# Fitting a minibinder to the RNase P protein

A surface that mixes greasy side chains with lysines and arginines poses a chemical problem: a binder must cover the nonpolar parts without leaving charges stripped of water and unpaired. Here that surface belongs to the ribonuclease P protein component from Prevotellaceae, and a 73-residue minibinder meets it with helices 1 and 3. All structures and effects on binding below come from computation, not experiment.

Target sequence: MERTVHRLTFPKRERMVSQRQIDELFGGGHSSSLAAYPLRAVFLKKERQQGDSPVQLLISVPKKRFHHAVDRNRVKRQIREGWRSHQQVLREALPSDQQLLVALVWLSDQHLLTNEVENRVVSLIQRISEKL

Starting binder: QEEEEGEELIDKAFELIFDLLDVFEAGSSEDTIKALEKILKKARKAGFPEKYVISLISFAIKILMELQEEEQQ

Here is the predicted structure of the unmutated complex.
Amino acid sequence: MERTVHRLTFPKRERMVSQRQIDELFGGGHSSSLAAYPLRAVFLKKERQQGDSPVQLLISVPKKRFHHAVDRNRVKRQIREGWRSHQQVLREALPSDQQLLVALVWLSDQHLLTNEVENRVVSLIQRISEKL
Amino acid sequence: QEEEEGEELIDKAFELIFDLLDVFEAGSSEDTIKALEKILKKARKAGFPEKYVISLISFAIKILMELQEEEQQ
Repeated sequence: MERTVHRLTFPKRERMVSQRQIDELFGGGHSSSLAAYPLRAVFLKKERQQGDSPVQLLISVPKKRFHHAVDRNRVKRQIREGWRSHQQVLREALPSDQQLLVALVWLSDQHLLTNEVENRVVSLIQRISEKL
Repeated sequence: QEEEEGEELIDKAFELIFDLLDVFEAGSSEDTIKALEKILKKARKAGFPEKYVISLISFAIKILMELQEEEQQ
């Protein structure tokens, strides 16, 4: 009858932080935007608070682009893998007292090959790091 | 209820942004105001404060201008 409480608490904490981070990302006009079609990045450098990751990634694959969750999750996994493999560039460029928020949004209703997605993620990472 | 809303907040923000882009890219029409009112109702249901929606509109305009510039090139 009992569930592991640990698994149920991860999403809540991330969502609460995500809402505040979304307000920062879109509020106040301080964020920047870069495109590597079919990805677009919205990003913001801010003061890091206790408990924050130095780099926080938010991924959006809108239902408008893919109606089925399996398709959206496939794209999200491709983006996360490219991000995980290359985000070190951002962590190294970022001062220790700052946090970088990055939202990546997918703008196509077509799938790409995994290496094609990775190329776009790498391009965005490099261009973001140049602006840090 | 359940946490199907976990990643959905960022998704809802971008859905609103792209709804705004669709309205702006469609050009001027008598229905633009009605489309914007519909988007505002959608944002309120998603839990976004009204001042947040103003920021989303400003951001959508910024993106539209960047897309038009990219198209010219």

Substitutions are always in the binder. Each mutant is built on and compared with the baseline, the best design so far, which stays in place unless a mutant improves on it.

## F18D/P49K

Problem: Is F18D/P49K predicted to improve on the baseline?

Solution: No, it is on par. In helix 1, F18 rests against target V105 and L107, whereas D18 forms a salt bridge with target R65 and touches target K64. The loop substitution P49K adds a backbone hydrogen bond with target Q19. New polar contacts may roughly repay the lost hydrophobic ones.

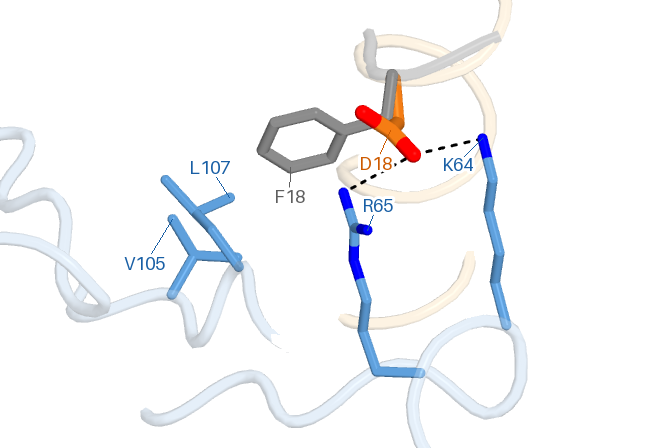
F18D near target K64, R65, V105 and L107, with the old side chain gray, the new one orange and target residues blue. These views use one predicted model apiece and draw its polar contacts as dashes; the text goes by what most predictions agree on, which may be fewer bonds.

## G6K/E7R/I63E

Problem: How does G6K/E7R/I63E look for binding?

Solution: Poor; predicted binding deteriorates. In the baseline, binder G6 has no steady contact, E7 pairs with target K76, and I63 in helix 3 leans on target R40. Reversing the charge beside that lysine could be costly, but the mutant cannot be placed reliably and no substitution can be singled out.

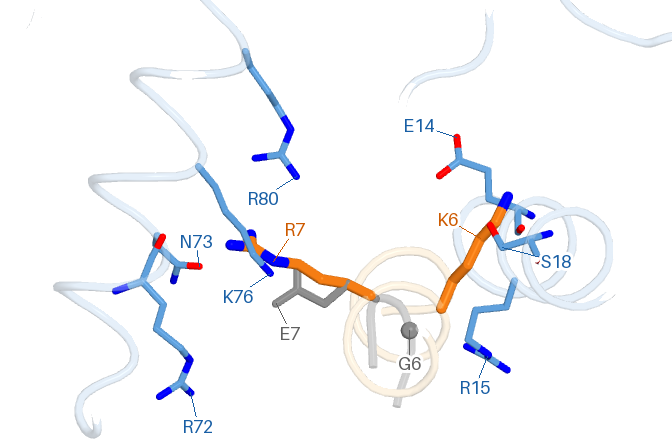
E7R and G6K laid onto the earlier pose, near target R15, S18 and K76.

## S55I/E70M

Problem: If S55I/E70M were made, would it be expected to lose grip on the target?

Solution: No, its predicted grip stays about the same. Both sites lie in helix 3, where S55 grazes target F26 and G27, and E70 pairs with target R40. Methionine cannot keep that salt bridge, which suggests it is dispensable, although the mutant's position is uncertain.

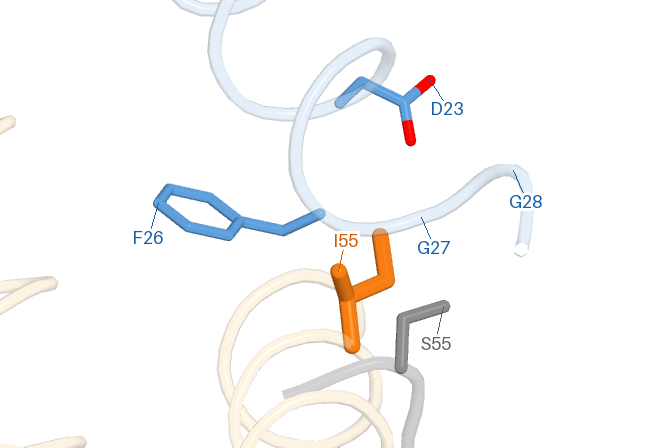
S55I near target D23, F26, G27 and G28.

## F18Y/F59Y

Problem: Say whether F18Y/F59Y raises predicted binding.

Solution: It doesn't; the prediction is flat. Each tyrosine keeps the partners of the phenylalanine it replaces: target V105 and L107 for binder position 18, and target F26 and V42 for position 59 in helix 3. The added hydroxyls find no hydrogen bond to the target.

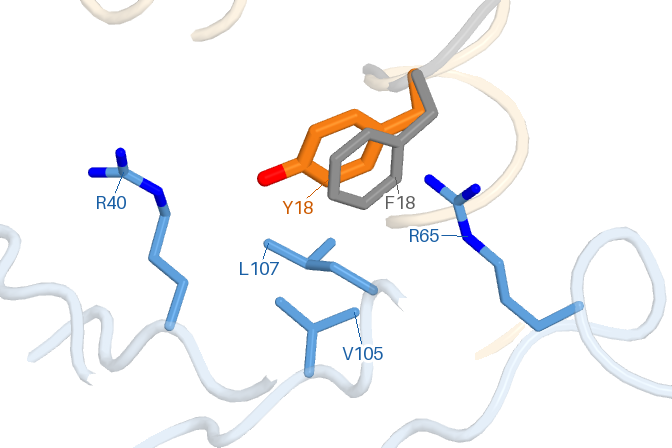
F18Y near target R40, R65, V105 and L107.

## L9D/I17L/I63E

Problem: Does L9D/I17L/I63E favour binding in the model, or disfavour it?

Solution: Neither, it seems. In the baseline, binder L9 lies against target Q19 and I22, I17 against target F26, and I63 against target R40. An acid might suit the arginine while another suits the isoleucine poorly, but without a dependable pose that trade is conjecture.

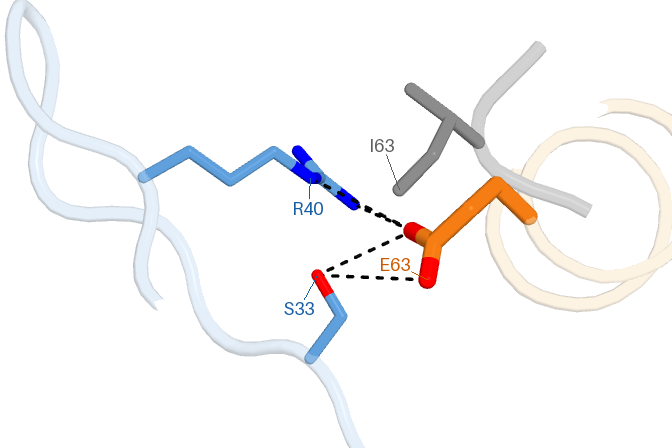
I63E near target S33 and R40.

## E7N/F14V/Y52R

Problem: Is E7N/F14V/Y52R a predicted improvement over the baseline?

Solution: No, it comes out level. In a shifted pose, binder N7 loses the salt bridge to target K76. Binder V14 keeps target F26, S60 and V105 but misses V42 and A103, which phenylalanine reaches. In helix 3, R52 turns a packing contact with target D23 into a salt bridge, possibly offsetting those losses.

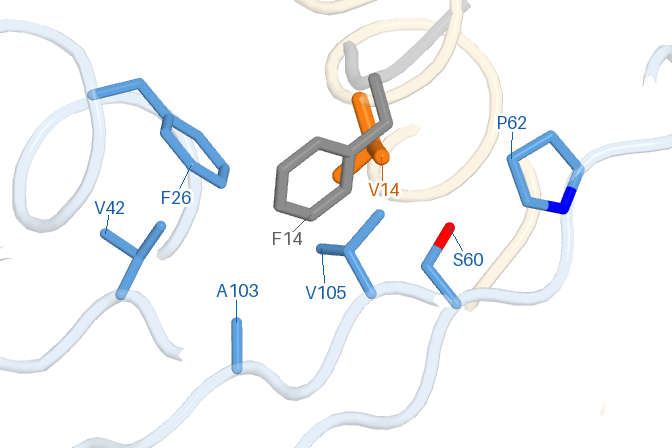
F14V near target F26, V42, S60, A103 and V105.

## G6K/D11E/F59L

Problem: What is the outlook for binding with G6K/D11E/F59L?

Solution: Promising: predicted binding improves, and this mutant becomes the baseline. The pose shifts, and binder K6 reaches what glycine cannot, lying along target V17, S18 and I22 and hydrogen bonding to the V17 backbone. Binder E11 trades aspartate's links to target S60 and K76 for contact with target P62 and a hydrogen bond to the K63 backbone. Binder L59 keeps target V42 and exchanges F26 for S32.

Longer side chains may help helix 1 engage the target's loops, though the credit cannot be divided.

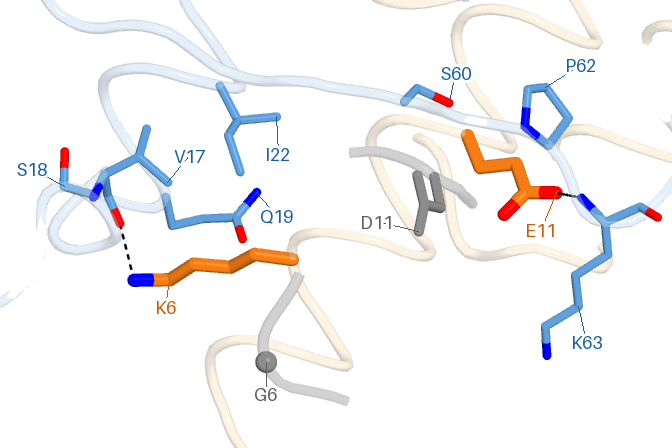
D11E and G6K near target V17, S18, I22, P62 and K63.

## E3G/F14G/E66N

Problem: Would E3G/F14G/E66N be expected to lose grip on the target?

Solution: Yes, its predicted grip loosens greatly, and no reliable pose emerges. Binder E3 and E66 only brush the target, but F14 covers target F26, V42, A103, L104 and V105. Glycine leaves that patch bare and tends to weaken helices, making F14G the likeliest cause.

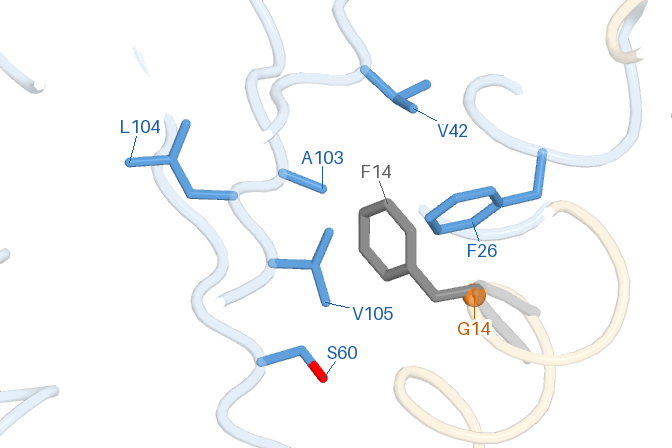
F14G laid onto the earlier pose, near target F26, V42, A103 and V105.

## L9F/A13V/S55R

Problem: Say whether L9F/A13V/S55R raises computed binding.

Solution: It doesn't; it lowers it. In the baseline, binder L9 touches target I22, A13 touches target F26, and S55 hydrogen bonds to the backbone of target G27. All three replacements are bulkier, so crowding is plausible, but the mutant's placement is too uncertain to show it.

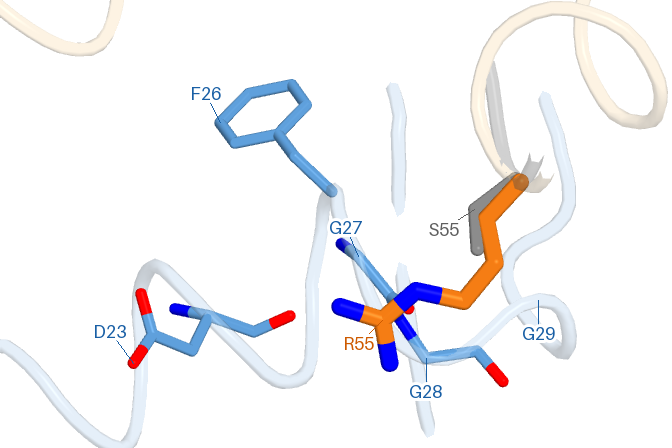
S55R laid onto the earlier pose, near target F26, G27, G28 and G29.

## L21V/E70R

Problem: Does the model suggest that L21V/E70R favours binding or disfavours it?

Solution: It favours it, and both substitutions enter the baseline. Binder position 21, in helix 1, has no steady target contact before or after. Binder R70, replacing an unengaged glutamate, sits near target R127, a like charge. Elsewhere, binder E66 gains a salt bridge with target R40 and L59 loses target S32. The new bridge may help, but the substituted residues' own contacts do not explain the gain.

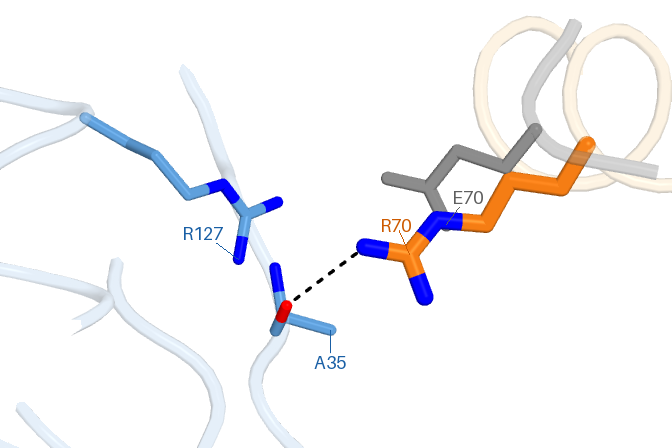
E70R near target A35 and R127.

## S55M/R70M

Problem: Is S55M/R70M expected to bind better than the baseline?

Solution: No, it is a large predicted step backward, with no trustworthy pose. Binder S55 now hydrogen bonds to the backbone at target G27 and G29, which methionine's side chain cannot do. S55I/E70M is neutral in the starting design, where serine lacks these bonds, so their loss may matter here. Removing binder R70 from beside target R127 could also contribute.

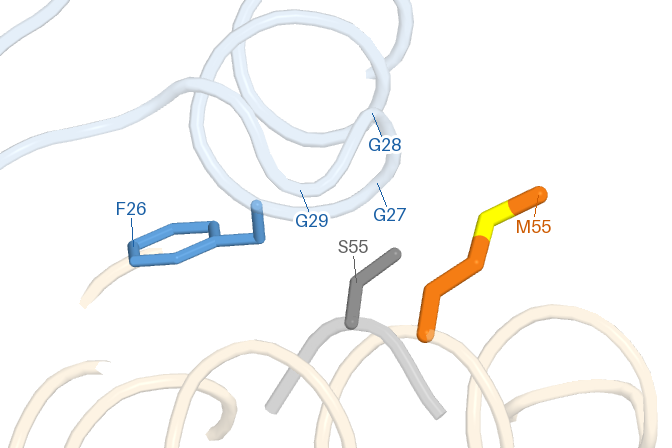
S55M near target F26, G27, G28 and G29.

## F14Y/F18I/E66A

Problem: How does F14Y/F18I/E66A look for binding?

Solution: Very poor; predicted binding falls sharply, and the pose is unresolved. F14Y may push a hydroxyl into the nonpolar patch around target V42 and V105. F18I removes a ring from target R40, V105 and L107, while E66A deletes salt bridges with target R40 and R127. Any of these could share the blame.

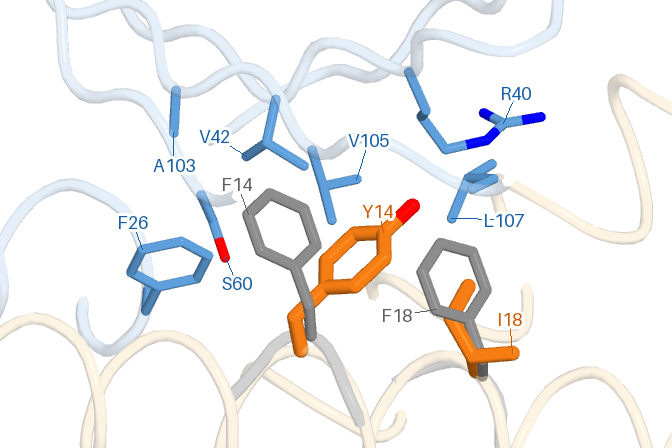
F14Y and F18I laid onto the earlier pose, near target F26, R40, V42, V105 and L107.

## L56K/L59Y/R70K

Problem: If L56K/L59Y/R70K were made, would its predicted grip weaken?

Solution: Yes, by a wide margin, and its placement is uncertain. In helix 3, L56 covers target F26, and L59 meets target S31 and V42. R70K keeps the positive charge near target R127, and Y59 is tolerated in the starting design. Suspicion therefore falls mainly on L56K, which puts a charge in a hydrophobic contact.

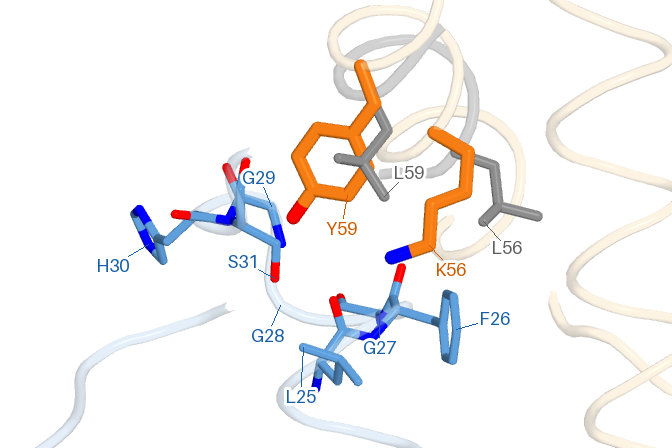
L59Y and L56K laid onto the earlier pose, near target L25, F26 and S31.

## S58R/I63E

Problem: Say whether S58R/I63E raises predicted binding.

Solution: It does, giving a new baseline. Binder I63 merely rests on target S33 and R40, whereas E63 hydrogen bonds to the serine and forms a salt bridge with the arginine. Binder R58, replacing an unengaged serine in helix 3, only skims target G29. In helix 1, E15 gains a salt bridge with target K64, while E7 and E8 lose theirs with target K76 and K63.

I63E is the more plausible contributor, but its earlier appearances bring no gain, so context seems to matter.

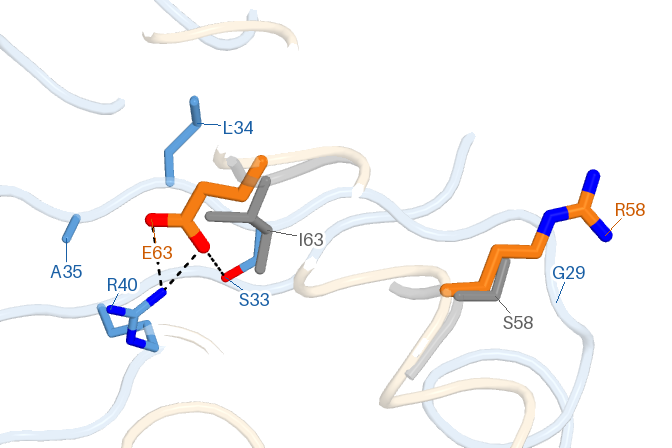
I63E and S58R, with the old binder laid onto the new pose, near target G29, S33 and R40.

## E4L/E30G/P49K

Problem: Is E4L/E30G/P49K predicted to favour binding or disfavour it?

Solution: It strongly disfavours it in the model, which finds no convincing pose. The contacts do not explain this: binder E4 just grazes target K63, and E30 and P49 have no steady target partner. Glycine in helix 2 and the loss of a loop proline might unsettle the binder's own fold.

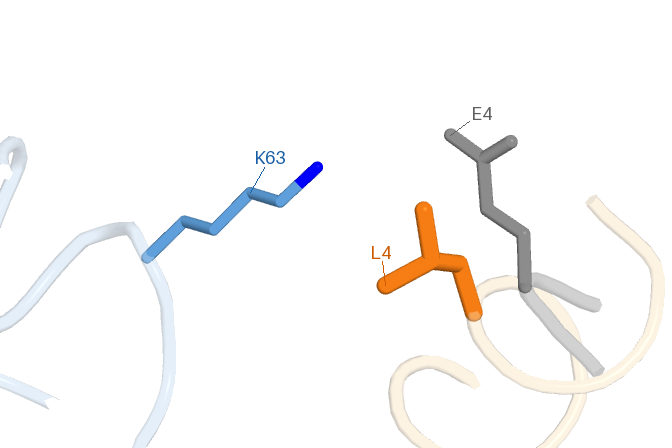
E4L laid onto the earlier pose, near target K63.

## E7R/I10F/F18D

Problem: Is E7R/I10F/F18D an improvement in predicted binding?

Solution: Yes, and it becomes the baseline. In helix 1, I10 touches target I22, F26 and L58. F10 gives up I22 but keeps the others and extends to target V17, S60, A103 and V105, suggesting room for a ring. Binder F18 has by now lost steady contact, and D18 pairs with target R40 and touches L107. Binder R7, replacing an idle glutamate, only brushes target S60.

Fuller packing and the new charge pair probably outweigh lost hydrogen bonds from binder K6 and S55 to the target backbone.

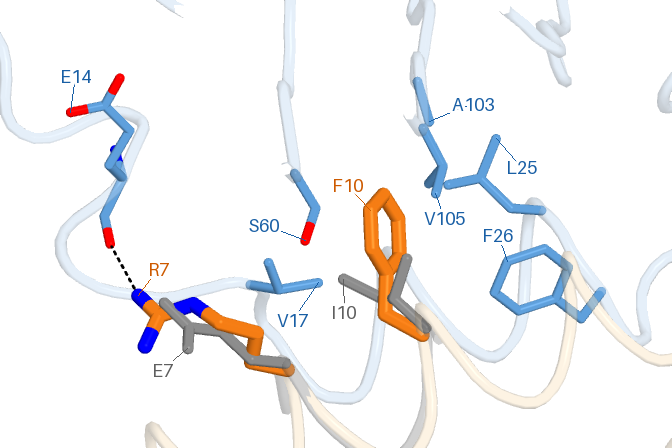
I10F and E7R near target V17, F26, S60, A103 and V105.

## What this target wants from a binder

The best design carries G6K, E7R, I10F, D11E, F18D, L21V, S58R, F59L, I63E and E70R. Its predicted binding is far better than the starting design's, and its interface is modelled with confidence. It includes all of G6K/E7R/I63E, a combination that fares worse in the starting design, so a substitution's value appears to depend on its company.

Final binder: QEEEEKRELFEKAFELIDDLVDVFEAGSSEDTIKALEKILKKARKAGFPEKYVISLIRLAIKELMELQEREQQ

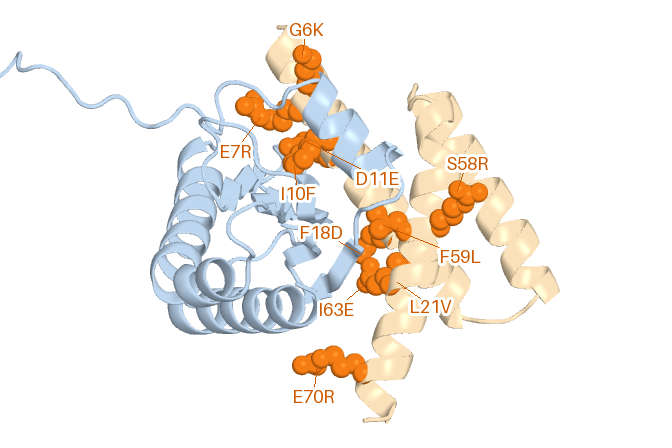
The final complex, with the target pale blue, the binder pale orange and side chains that differ from the start as orange spheres.

The predictions favour a hydrophobic centre. Phenylalanines at binder positions 10 and 14 cover the patch formed by target F26, V42, L58, A103 and V105, supported by binder A13, I17, L56 and L59.

Around it, they favour matched polar groups: acids at binder positions 18 and 63 for target R40, and glutamates at 4, 15 and 66 for target K63, K64 and K131. Binder E11 hydrogen bonds to target S60, Y52 to target Q19 and D23, and the small S55 to the target backbone. Binder K6 lies along target Q19 and I22, while R70 pairs with target E130 despite the nearby R127.

The predictions argue against glycine or tyrosine at binder position 14, a charge at 56, bulk at 55 once serine engages the backbone, and glycine in the helices. Each warning comes from mutants with several substitutions and remains an inference.